User: The target is a MarR family DNA-binding transcriptional regulator from Bacillota.

Target sequence: MEKNVTIGQVNAAIYRNIQMLLSSTLNDLDIKNGQYDFFLVISLWEGLSQKELSEHLHISKSTTAKAVKNLTEKGYVRRQKDERDGRIEHLYLTEKGREKSPFVQSIFQKIIDVSTKGLSQTEITQLLTLMQKVLDNIISENMLLSEKEYENE

Starting nanobody, numbered sequentially along its chain: QVQLQESGGGLVMTGGSLRLSCAVSGRISSRGAVAWFRQAPGKEREFVSGMYLNSGTTYSADSVKDRFTISRDKTKNTVYLQMNSLKPEDTAVYYCAATSGMPGFGYFYEEDFDYWGQGTQVTVSS

Modelled complex:
Amino acid sequence: MEKNVTIGQVNAAIYRNIQMLLSSTLNDLDIKNGQYDFFLVISLWEGLSQKELSEHLHISKSTTAKAVKNLTEKGYVRRQKDERDGRIEHLYLTEKGREKSPFVQSIFQKIIDVSTKGLSQTEITQLLTLMQKVLDNIISENMLLSEKEYENE
Amino acid sequence: QVQLQESGGGLVMTGGSLRLSCAVSGRISSRGAVAWFRQAPGKEREFVSGMYLNSGTTYSADSVKDRFTISRDKTKNTVYLQMNSLKPEDTAVYYCAATSGMPGFGYFYEEDFDYWGQGTQVTVSS
């Protein structure tokens, strides 16, 4: 890595190359780029609300809604209204979704294994801790900018 | 309050099998996870195998994924680690851990876990 590369440049390059790997291996599922993460999270936590999905992935409500809609139309996901609050919809895999879930999970596991090759467990833990701090700083700044914009309106 | 207690450790010959148990008392969110970690003498504690409580999905460290299986008995609130084809390098104190958080896929790191057992010794002789 060159000395003048920023955290942002490296992060963007990592993201782009992971998307290339996912696109190459998951294209037969007819799931759009960027939406397999939504499938994965729903597969880990069936019953998660659409709001909770948005929060977990740090992705806007509108982008999350579009992804859930597309996954539902493709037959992978179904919605179920909450028994106590009909405004809340819980997300589940369909039978078709559960059939494909092990394959999707195996591809994500392979990406993790490949991307961490040659790193010790200690190095991986340190990397994730530092990246989480960077993420928290950026999320906090975005929240501050949103609050400031709201106050001026 | 959550408490974890491991059992089932001991001495076993290379190639043998052992099953560890972790009794969980208290409430862990179904959105959470449980995992086994281990620490060999003079080394840092490392992840072994983990399970997402909601889905039952498991993830194991590369060094053990073909030999160790994590499982759970919901009725007994007990987590197991079935260890097969044991090697001397598997010698360590094994810890059960739990969290009510939602760790990312494949990211079972000790900082993610709030509750820990006291550990059980596994010794694999040649």
């Amino acid at each position: 890595m060159e000395k003048n590369v920023t955290i942002g440049q490296v992060n963007a390059a990592i993201y782009r190359n992971i998307q290339m790997l996912l696109s190459s291996t998951l294209n037969d599922l007819d799931i759009k780029n960027g939406q397999y993460d939504f499938f994965l999270v729903i597969s880990l936590w069936e019953g998660l609300s659409q709001k909770e999905l948005s929060e977990h992935l740090h992705i806007s409500k509108s982008t999350t809604a579009k992804a859930v809609k597309n996954l539902t139309e493709k037959g992978y996901v179904r919605r179920q209204k909450d028994e106590r609050d009909g405004r809340i919809e819980h997300l589940y895999l369909t039978e078709k979704g559960r059939e494909k879930s092990p394959f999707v999970q195996s591809i994500f596991q392979k990406i993790i294994d490949v991307s961490t090759k040659g790193l010790s467990q200690t190095e991986i833990t340190q990397l994730l801790t530092l990246m989480q701090k960077v993420l928290d700083n950026i999320i906090s700044e975005n929240m501050l900018l949103s609050e400031k914009e709201y106050e001026n309106e | 309050q959550v408490q974890l207690q491991e059992s089932g450790g001991g001495l076993v010959m290379t190639g043998g099998s052992l099953r560890l148990s972790c009794a969980v008392s208290g409430r862990i969110s179904s959105r959470g996870a449980v995992a086994w970690f281990r620490q060999a003498p003079g080394k840092e504690r490392e992840f072994v195998s983990g399970m997402y409580l909601n889905s039952g999905t498991t993830y194991s460290a590369d060094s053990v994924k073909d030999r160790f299986t994590i499982s759970r008995d919901k009725t007994k609130n007990t987590v197991y680690l079935q260890m097969n084809s044991l090697k001397p390098e598997d010698t360590a104190v094994y810890y059960c851990a739990a969290t009510s958080g939602m760790p990312g896929f494949g990211y079972f790191y000790e900082e993610d876990f709030d509750y820990w057992g006291q550990g059980t010794q596994v010794t694999v002789s040649s």

Advisor: Every structure and binding outcome here is predicted from a model of the interface, not measured.

User: Do Arg31→Ile in CDR1 and Phe105→Val in CDR3 together compromise binding relative to the starting design?

Advisor: Yes, predicted binding is far weaker, and the starting design remains the reference. There, Arg31 lies against target Trp45 and forms a salt bridge with Glu52, while Phe105 nestles among target Leu40, Leu44, Gln105, Phe108, Gln109 and Ile112. The mutant has no reliable pose. Losing either the charge or the ring could be responsible.

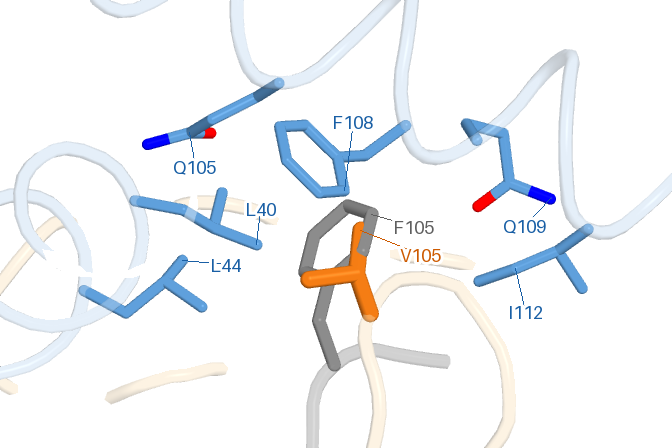
Phe105→Val beside target Leu40, Leu44, Phe108 and Ile112, with the old side chain gray, the new one orange and target residues blue. Each close-up shows one of several predicted models, with close polar atoms joined by dashes; some don't hold up in repeat predictions, and the text doesn't count them.

User: Will the target be bound less tightly after Asn54→Gln in CDR2 and Ser100→Asn in CDR3?

Advisor: No, more tightly in the prediction, so this mutant becomes the reference. Like the asparagine before it, Gln54 rests on target Trp45 and hydrogen-bonds to the backbone of target Glu46. Position 100 has no lasting contact in either form, and binder Met102 loses touch with target His56. The contacts don't explain the gain, and neither replacement can be credited alone.

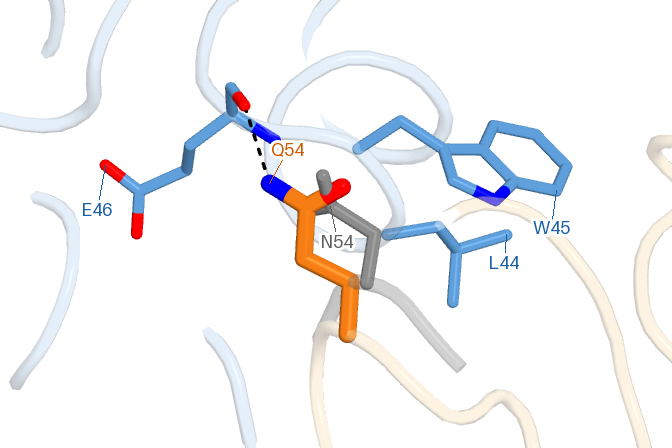
Asn54→Gln beside target Leu44, Trp45 and Glu46.

User: Do Gln54→Trp and, in CDR3, Tyr107→Asn make the association less stable?

Advisor: Yes, it is predicted to be much less stable, and both are discarded. No dependable pose emerges. Tryptophan may be too bulky for the spot where Gln54 meets target Trp45 and Glu46, and asparagine lacks the ring that Tyr107 lays on target Leu128. Their effects can't be separated.

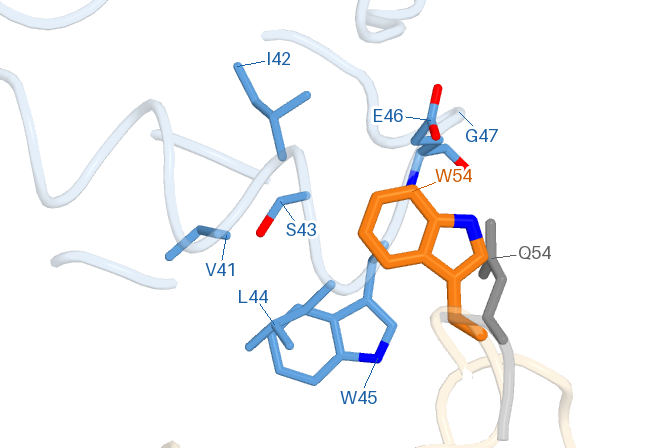
Gln54→Trp, laid onto the earlier design's pose, near target Leu44, Trp45, Glu46 and Gly47.

User: Does Tyr109→His in CDR3 compromise binding?

Advisor: No, it roughly matches the reference in predicted binding, so tyrosine stays. Binder Tyr109 touches target Thr125 and hydrogen-bonds to Thr129, whereas histidine keeps only the Thr125 contact. Meanwhile binder Arg31 reaches target Leu48 and Tyr107 reaches Ile124. The hydrogen bond seems dispensable, or else these additions offset it.

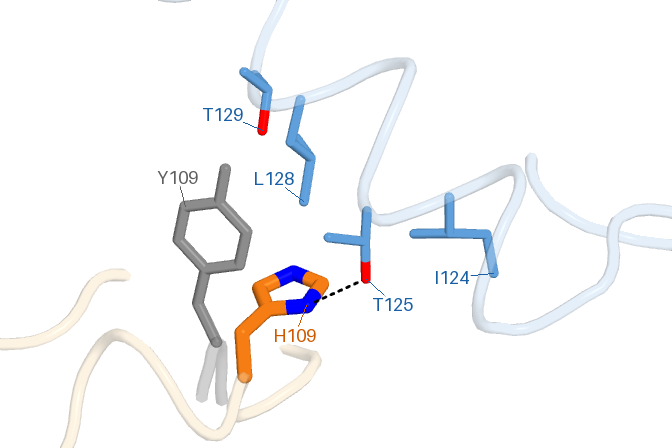
Tyr109→His beside target Ile124, Thr125, Leu128 and Thr129.

User: Will the target be held less tightly after Gln54→Met?

Advisor: No, about equally tightly in the model, and Gln54 is retained. Methionine still leans on target Trp45 but gives up the hydrogen bond to target Glu46. Elsewhere, binder Tyr109 trades its bond to target Thr129 for contact with Leu128. A flexible side chain of similar length appears sufficient at position 54, even without a polar tip.

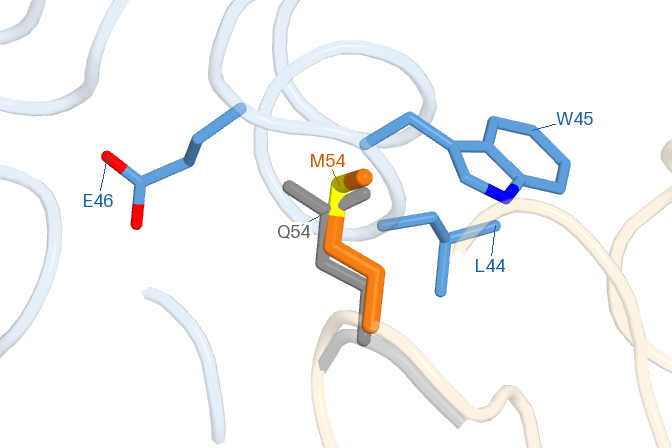
Gln54→Met beside target Leu44, Trp45 and Glu46.

User: Does Tyr52→Arg in CDR2 destabilize the association?

Advisor: Yes, the computed association is far less stable, so the reference is unchanged. Arginine touches target Leu44 and Trp45 just as tyrosine does, but binder Ser55 and Thr57 stop packing against Leu44, and Thr57 also stops packing against target Gln105. New contacts from binder Arg31 and Glu44 don't compensate. A flat ring probably suits this hydrophobic surface, and supports the neighboring loop, better than a flexible charged chain.

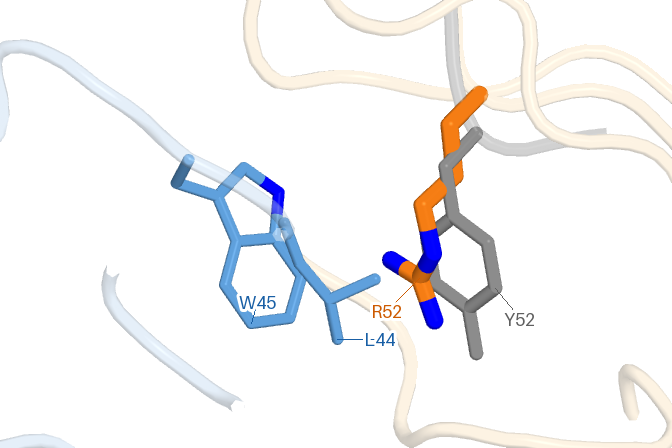
Tyr52→Arg beside target Leu44 and Trp45.

User: Does Asp112→Val in CDR3 compromise binding relative to the reference?

Advisor: No, it is a predicted improvement and becomes the new reference. Neither side chain has a steady contact with the target. Elsewhere, binder Arg31 gains target Leu48, framework Glu44 hydrogen-bonds to target Thr122, and binder Tyr109 swaps its Thr129 bond for contact with Leu128. The benefit is presumably indirect, perhaps through the shape of CDR3 or the removal of a negative charge.

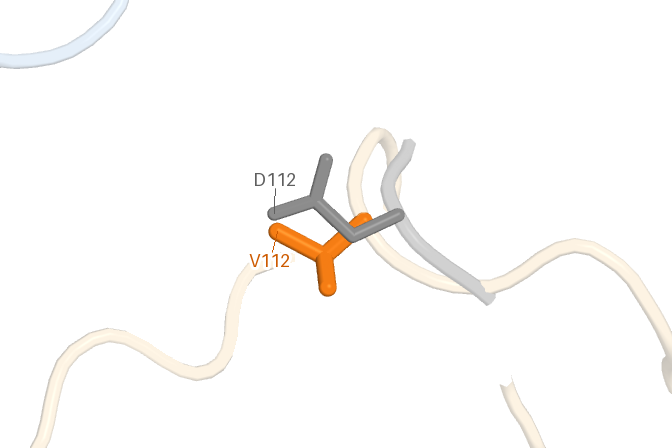
Asp112→Val, with no target residue close enough to be drawn.

User: Will the target be bound less tightly after Tyr109→Ile?

Advisor: No, tighter binding is predicted, and this mutant takes over as the reference. Isoleucine covers target Thr125 and Leu128, as tyrosine does. In addition, binder Tyr107 now packs against and hydrogen-bonds to target Gln121, and the backbone of binder Thr58 bonds to target Gln109. A compact, branched side chain may let the nanobody settle better against this helix.

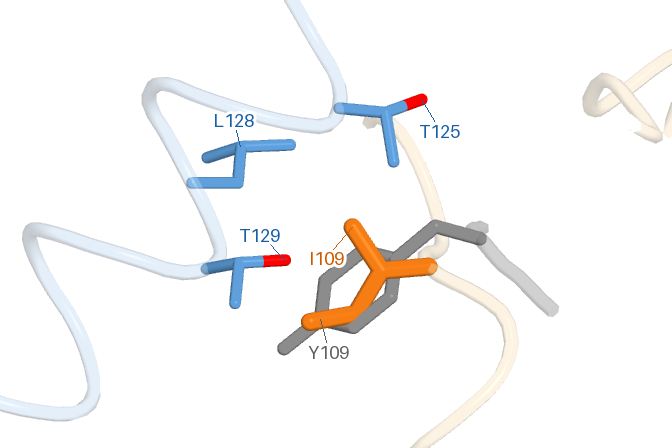
Tyr109→Ile beside target Thr125, Leu128 and Thr129.

User: Do Phe105→Leu and its neighbor Gly106→Arg make the association less stable?

Advisor: Yes, far less stable by prediction, and neither is kept. Leucine holds on to target Leu40, Phe108 and Ile112 but misses Leu44 and Gln109. Arg106 presses on target Ile112, which glycine only grazes. Binder Thr58 and Tyr107 lose their hydrogen bonds, and framework Lys65 loses its salt bridge to target Asp113. An underfilled site, crowding at 106, or both could be the cause.

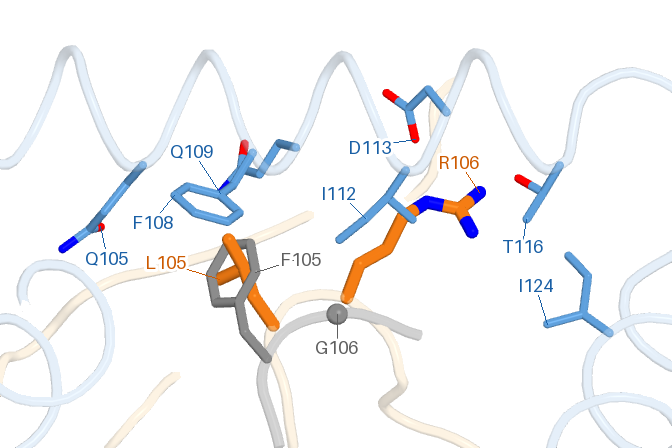
Phe105→Leu and Gly106→Arg near target Phe108, Gln109, Ile112 and Asp113.

User: Does Phe105→Asn compromise binding?

Advisor: Yes, severely in the prediction, so phenylalanine stays. Its ring sits among target Leu40, Leu44, Phe108 and Ile112, and with asparagine there the model finds no convincing pose. A small polar amide is a poor match for such nonpolar surroundings. As this is the only replacement, it suggests that binder position 105 is an anchor.

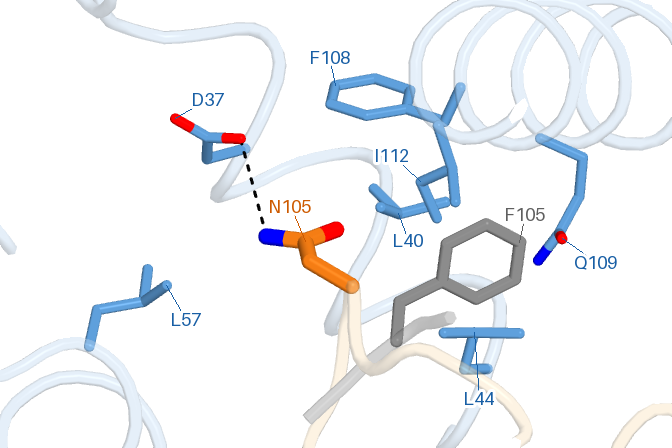
Phe105→Asn among target Leu40, Leu44, Phe108 and Ile112.

User: Will the target be held less tightly after Ile109→Thr?

Advisor: No, predicted binding is about equally tight, and the reference keeps Ile109. Threonine retains target Thr125 but no longer reaches Leu128. Both side chains branch close to the backbone, so a compact shape may matter more here than hydrophobicity or the Leu128 contact.

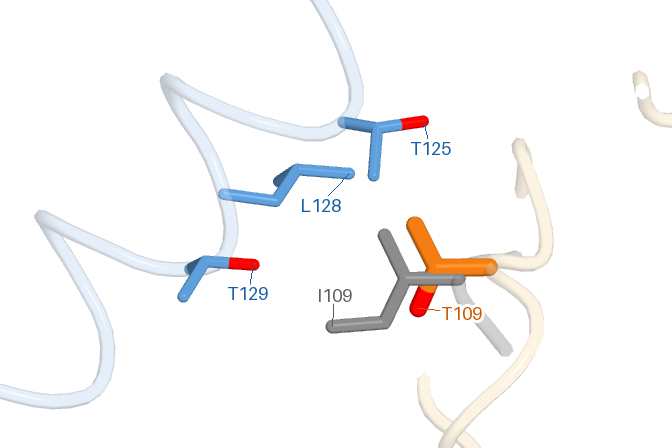
Ile109→Thr beside target Thr125, Leu128 and Thr129.

User: Does Phe105→Trp make the association less stable?

Advisor: Yes, the modelled association is less stable, and the replacement is dropped. Tryptophan touches target Leu40, Phe108 and Ile112 but loses Leu44 and Gln109, while binder Tyr107 comes away from target Gln121. Being aromatic is evidently not enough: the larger ring probably sits differently and shifts the loop.

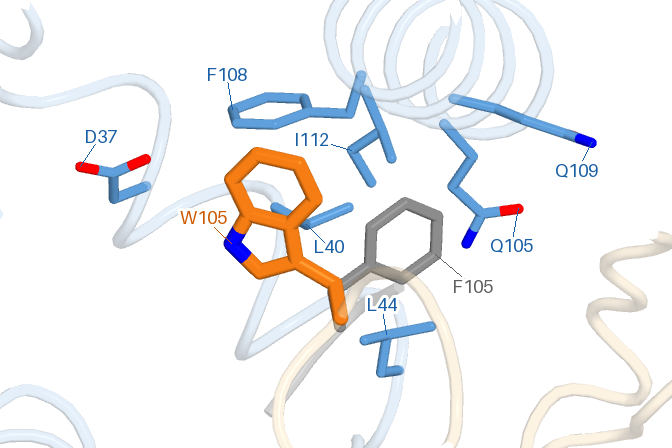
Phe105→Trp among target Leu40, Leu44, Phe108, Gln109 and Ile112.

User: Does Arg31→Asn compromise binding relative to the reference?

Advisor: Yes, predicted binding falls sharply, so Arg31 remains. Asparagine preserves the backbone hydrogen bond and packing with target Trp45, but loses Leu48 and the salt bridge to Glu52. Binder Thr58 and Tyr107 also let go of target Gln109 and Gln121. Arginine's length and positive charge both seem useful, letting it lie along nonpolar residues and still reach the acid.

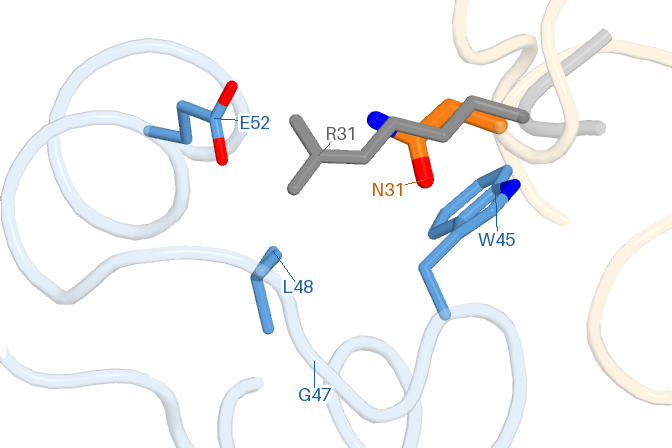
Arg31→Asn beside target Trp45, Leu48 and Glu52.

User: Will the target be bound less tightly after Ser55→Gly and Tyr59→Thr, both in CDR2?

Advisor: Yes, much less tightly according to the model, and the reference stands. Glycine hardly reaches target Leu44, where serine makes contact. Tyr59 lies across target Gln109 and Ile112 and hydrogen-bonds to Asp113, but threonine offers only a hydrogen bond to Gln109. The bonds from binder Thr58 and Tyr107 vanish too. Both replacements shrink the contact surface, so either could account for the drop.

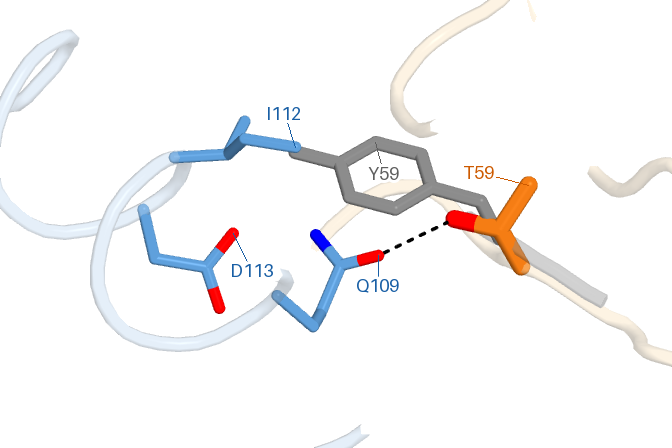
Tyr59→Thr beside target Gln109, Ile112 and Asp113.

User: Does Phe105→Ile destabilize the association?

Advisor: Yes, it is predicted to be less stable, and Phe105 is kept. Isoleucine touches target Leu40 and Gln105, giving up Leu44, Phe108, Gln109 and Ile112, and binder Tyr107 again leaves target Gln121. A hydrophobic side chain fares better here than asparagine, but this one apparently cannot span the site as the phenyl ring does.

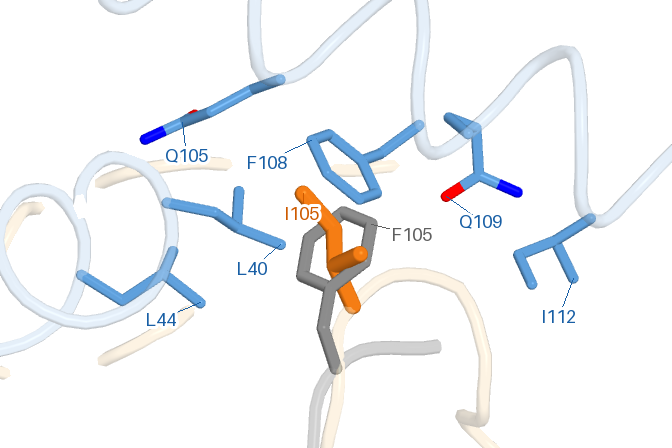
Phe105→Ile among target Leu40, Leu44, Gln105, Phe108 and Ile112.

User: Does Met102→Leu in CDR3 compromise binding?

Advisor: Yes, computed binding is weaker, so methionine stays. Both residues rest on target Trp45, and the one contact lost is between binder Arg31 and target Leu48. Unbranched methionine may fit around the tryptophan more easily, though the contacts explain little of the difference.

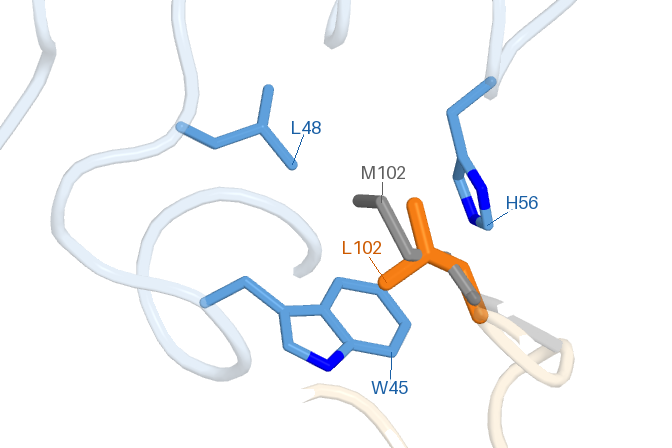
Met102→Leu beside target Trp45, Leu48 and His56.

User: Will the target be held less tightly after Gln54→Ala and Ile109→Tyr?

Advisor: Yes, far less tightly in the prediction, and neither carries forward. Ala54 touches target Trp45 without bonding to Glu46, and Tyr109 keeps target Leu128 but not Thr125. Binder Thr58 and Tyr59 lose their hydrogen bonds to target Gln109 and Asp113, although Ser55 gains one to the target's Leu44 backbone. Restoring tyrosine undoes an earlier gain and probably contributes. Alanine's share is unclear, since methionine lacks the same bond at no apparent cost.

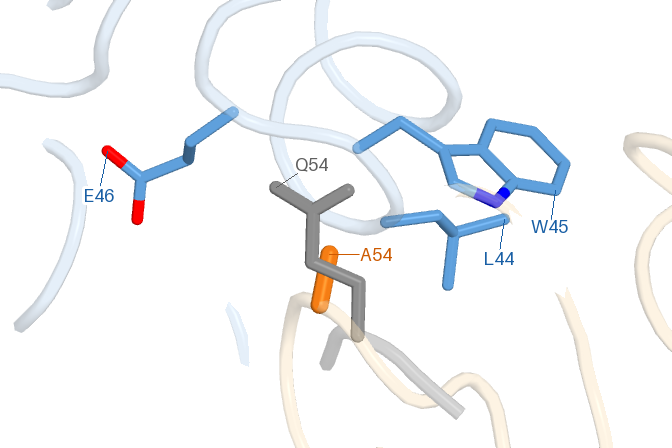
Gln54→Ala beside target Leu44, Trp45 and Glu46.

User: Do Tyr59→Arg and Gly106→Val make the association less stable?

Advisor: Yes, the predicted association is much less stable, and both are rejected. Arg59 forms a salt bridge with target Asp113, but binder Lys65 loses its own, and tyrosine's packing on target Gln109 and Ile112 disappears. Val106 meets target Ile112, while binder Tyr107 leaves Gln121. The new salt bridge may merely displace the old one, and valine may strain the loop, but neither effect is isolated.

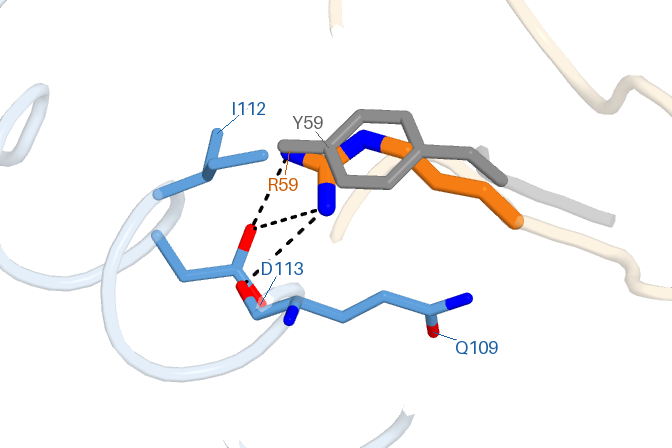
Tyr59→Arg beside target Gln109, Ile112 and Asp113.

User: Which design is best overall, and what does this target want from a binder?

Advisor: The best carries Asn54→Gln, Ser100→Asn, Asp112→Val and Tyr109→Ile. It is predicted to bind far better than the starting design, with a confidently modelled interface.

Final sequence: QVQLQESGGGLVMTGGSLRLSCAVSGRISSRGAVAWFRQAPGKEREFVSGMYLQSGTTYSADSVKDRFTISRDKTKNTVYLQMNSLKPEDTAVYYCAATNGMPGFGYFIEEVFDYWGQGTQVTVSS

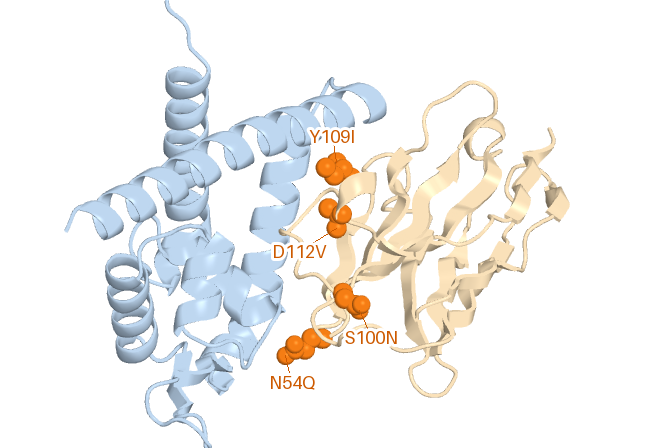
The whole final complex, with the target pale blue, the binder pale orange and the side chains that differ from the start as orange spheres.

The predictions favor phenylalanine at binder position 105, filling the hydrophobic site formed by target Leu40, Leu44, Phe108 and Ile112. Around target Trp45, they favor a long positive Arg31 that reaches Glu52, an aromatic Tyr52 and a flexible Met102. Position 54 accepts glutamine or methionine. Binder position 109 does best with compact isoleucine or threonine against target Thr125, and valine is preferred to aspartate at binder position 112, despite making no steady contact.

Binder Tyr59 and Lys65 at target Asp113, Tyr107 at target Gln121, and Ser55 and Gly106 also look worth keeping, although Lys65 is untested and the others change only in pairs. The predictions argue against smaller, larger or polar substitutes for Phe105, shortening Arg31, putting arginine at 52 or leucine at 102, and trading broad ring packing for a lone polar contact.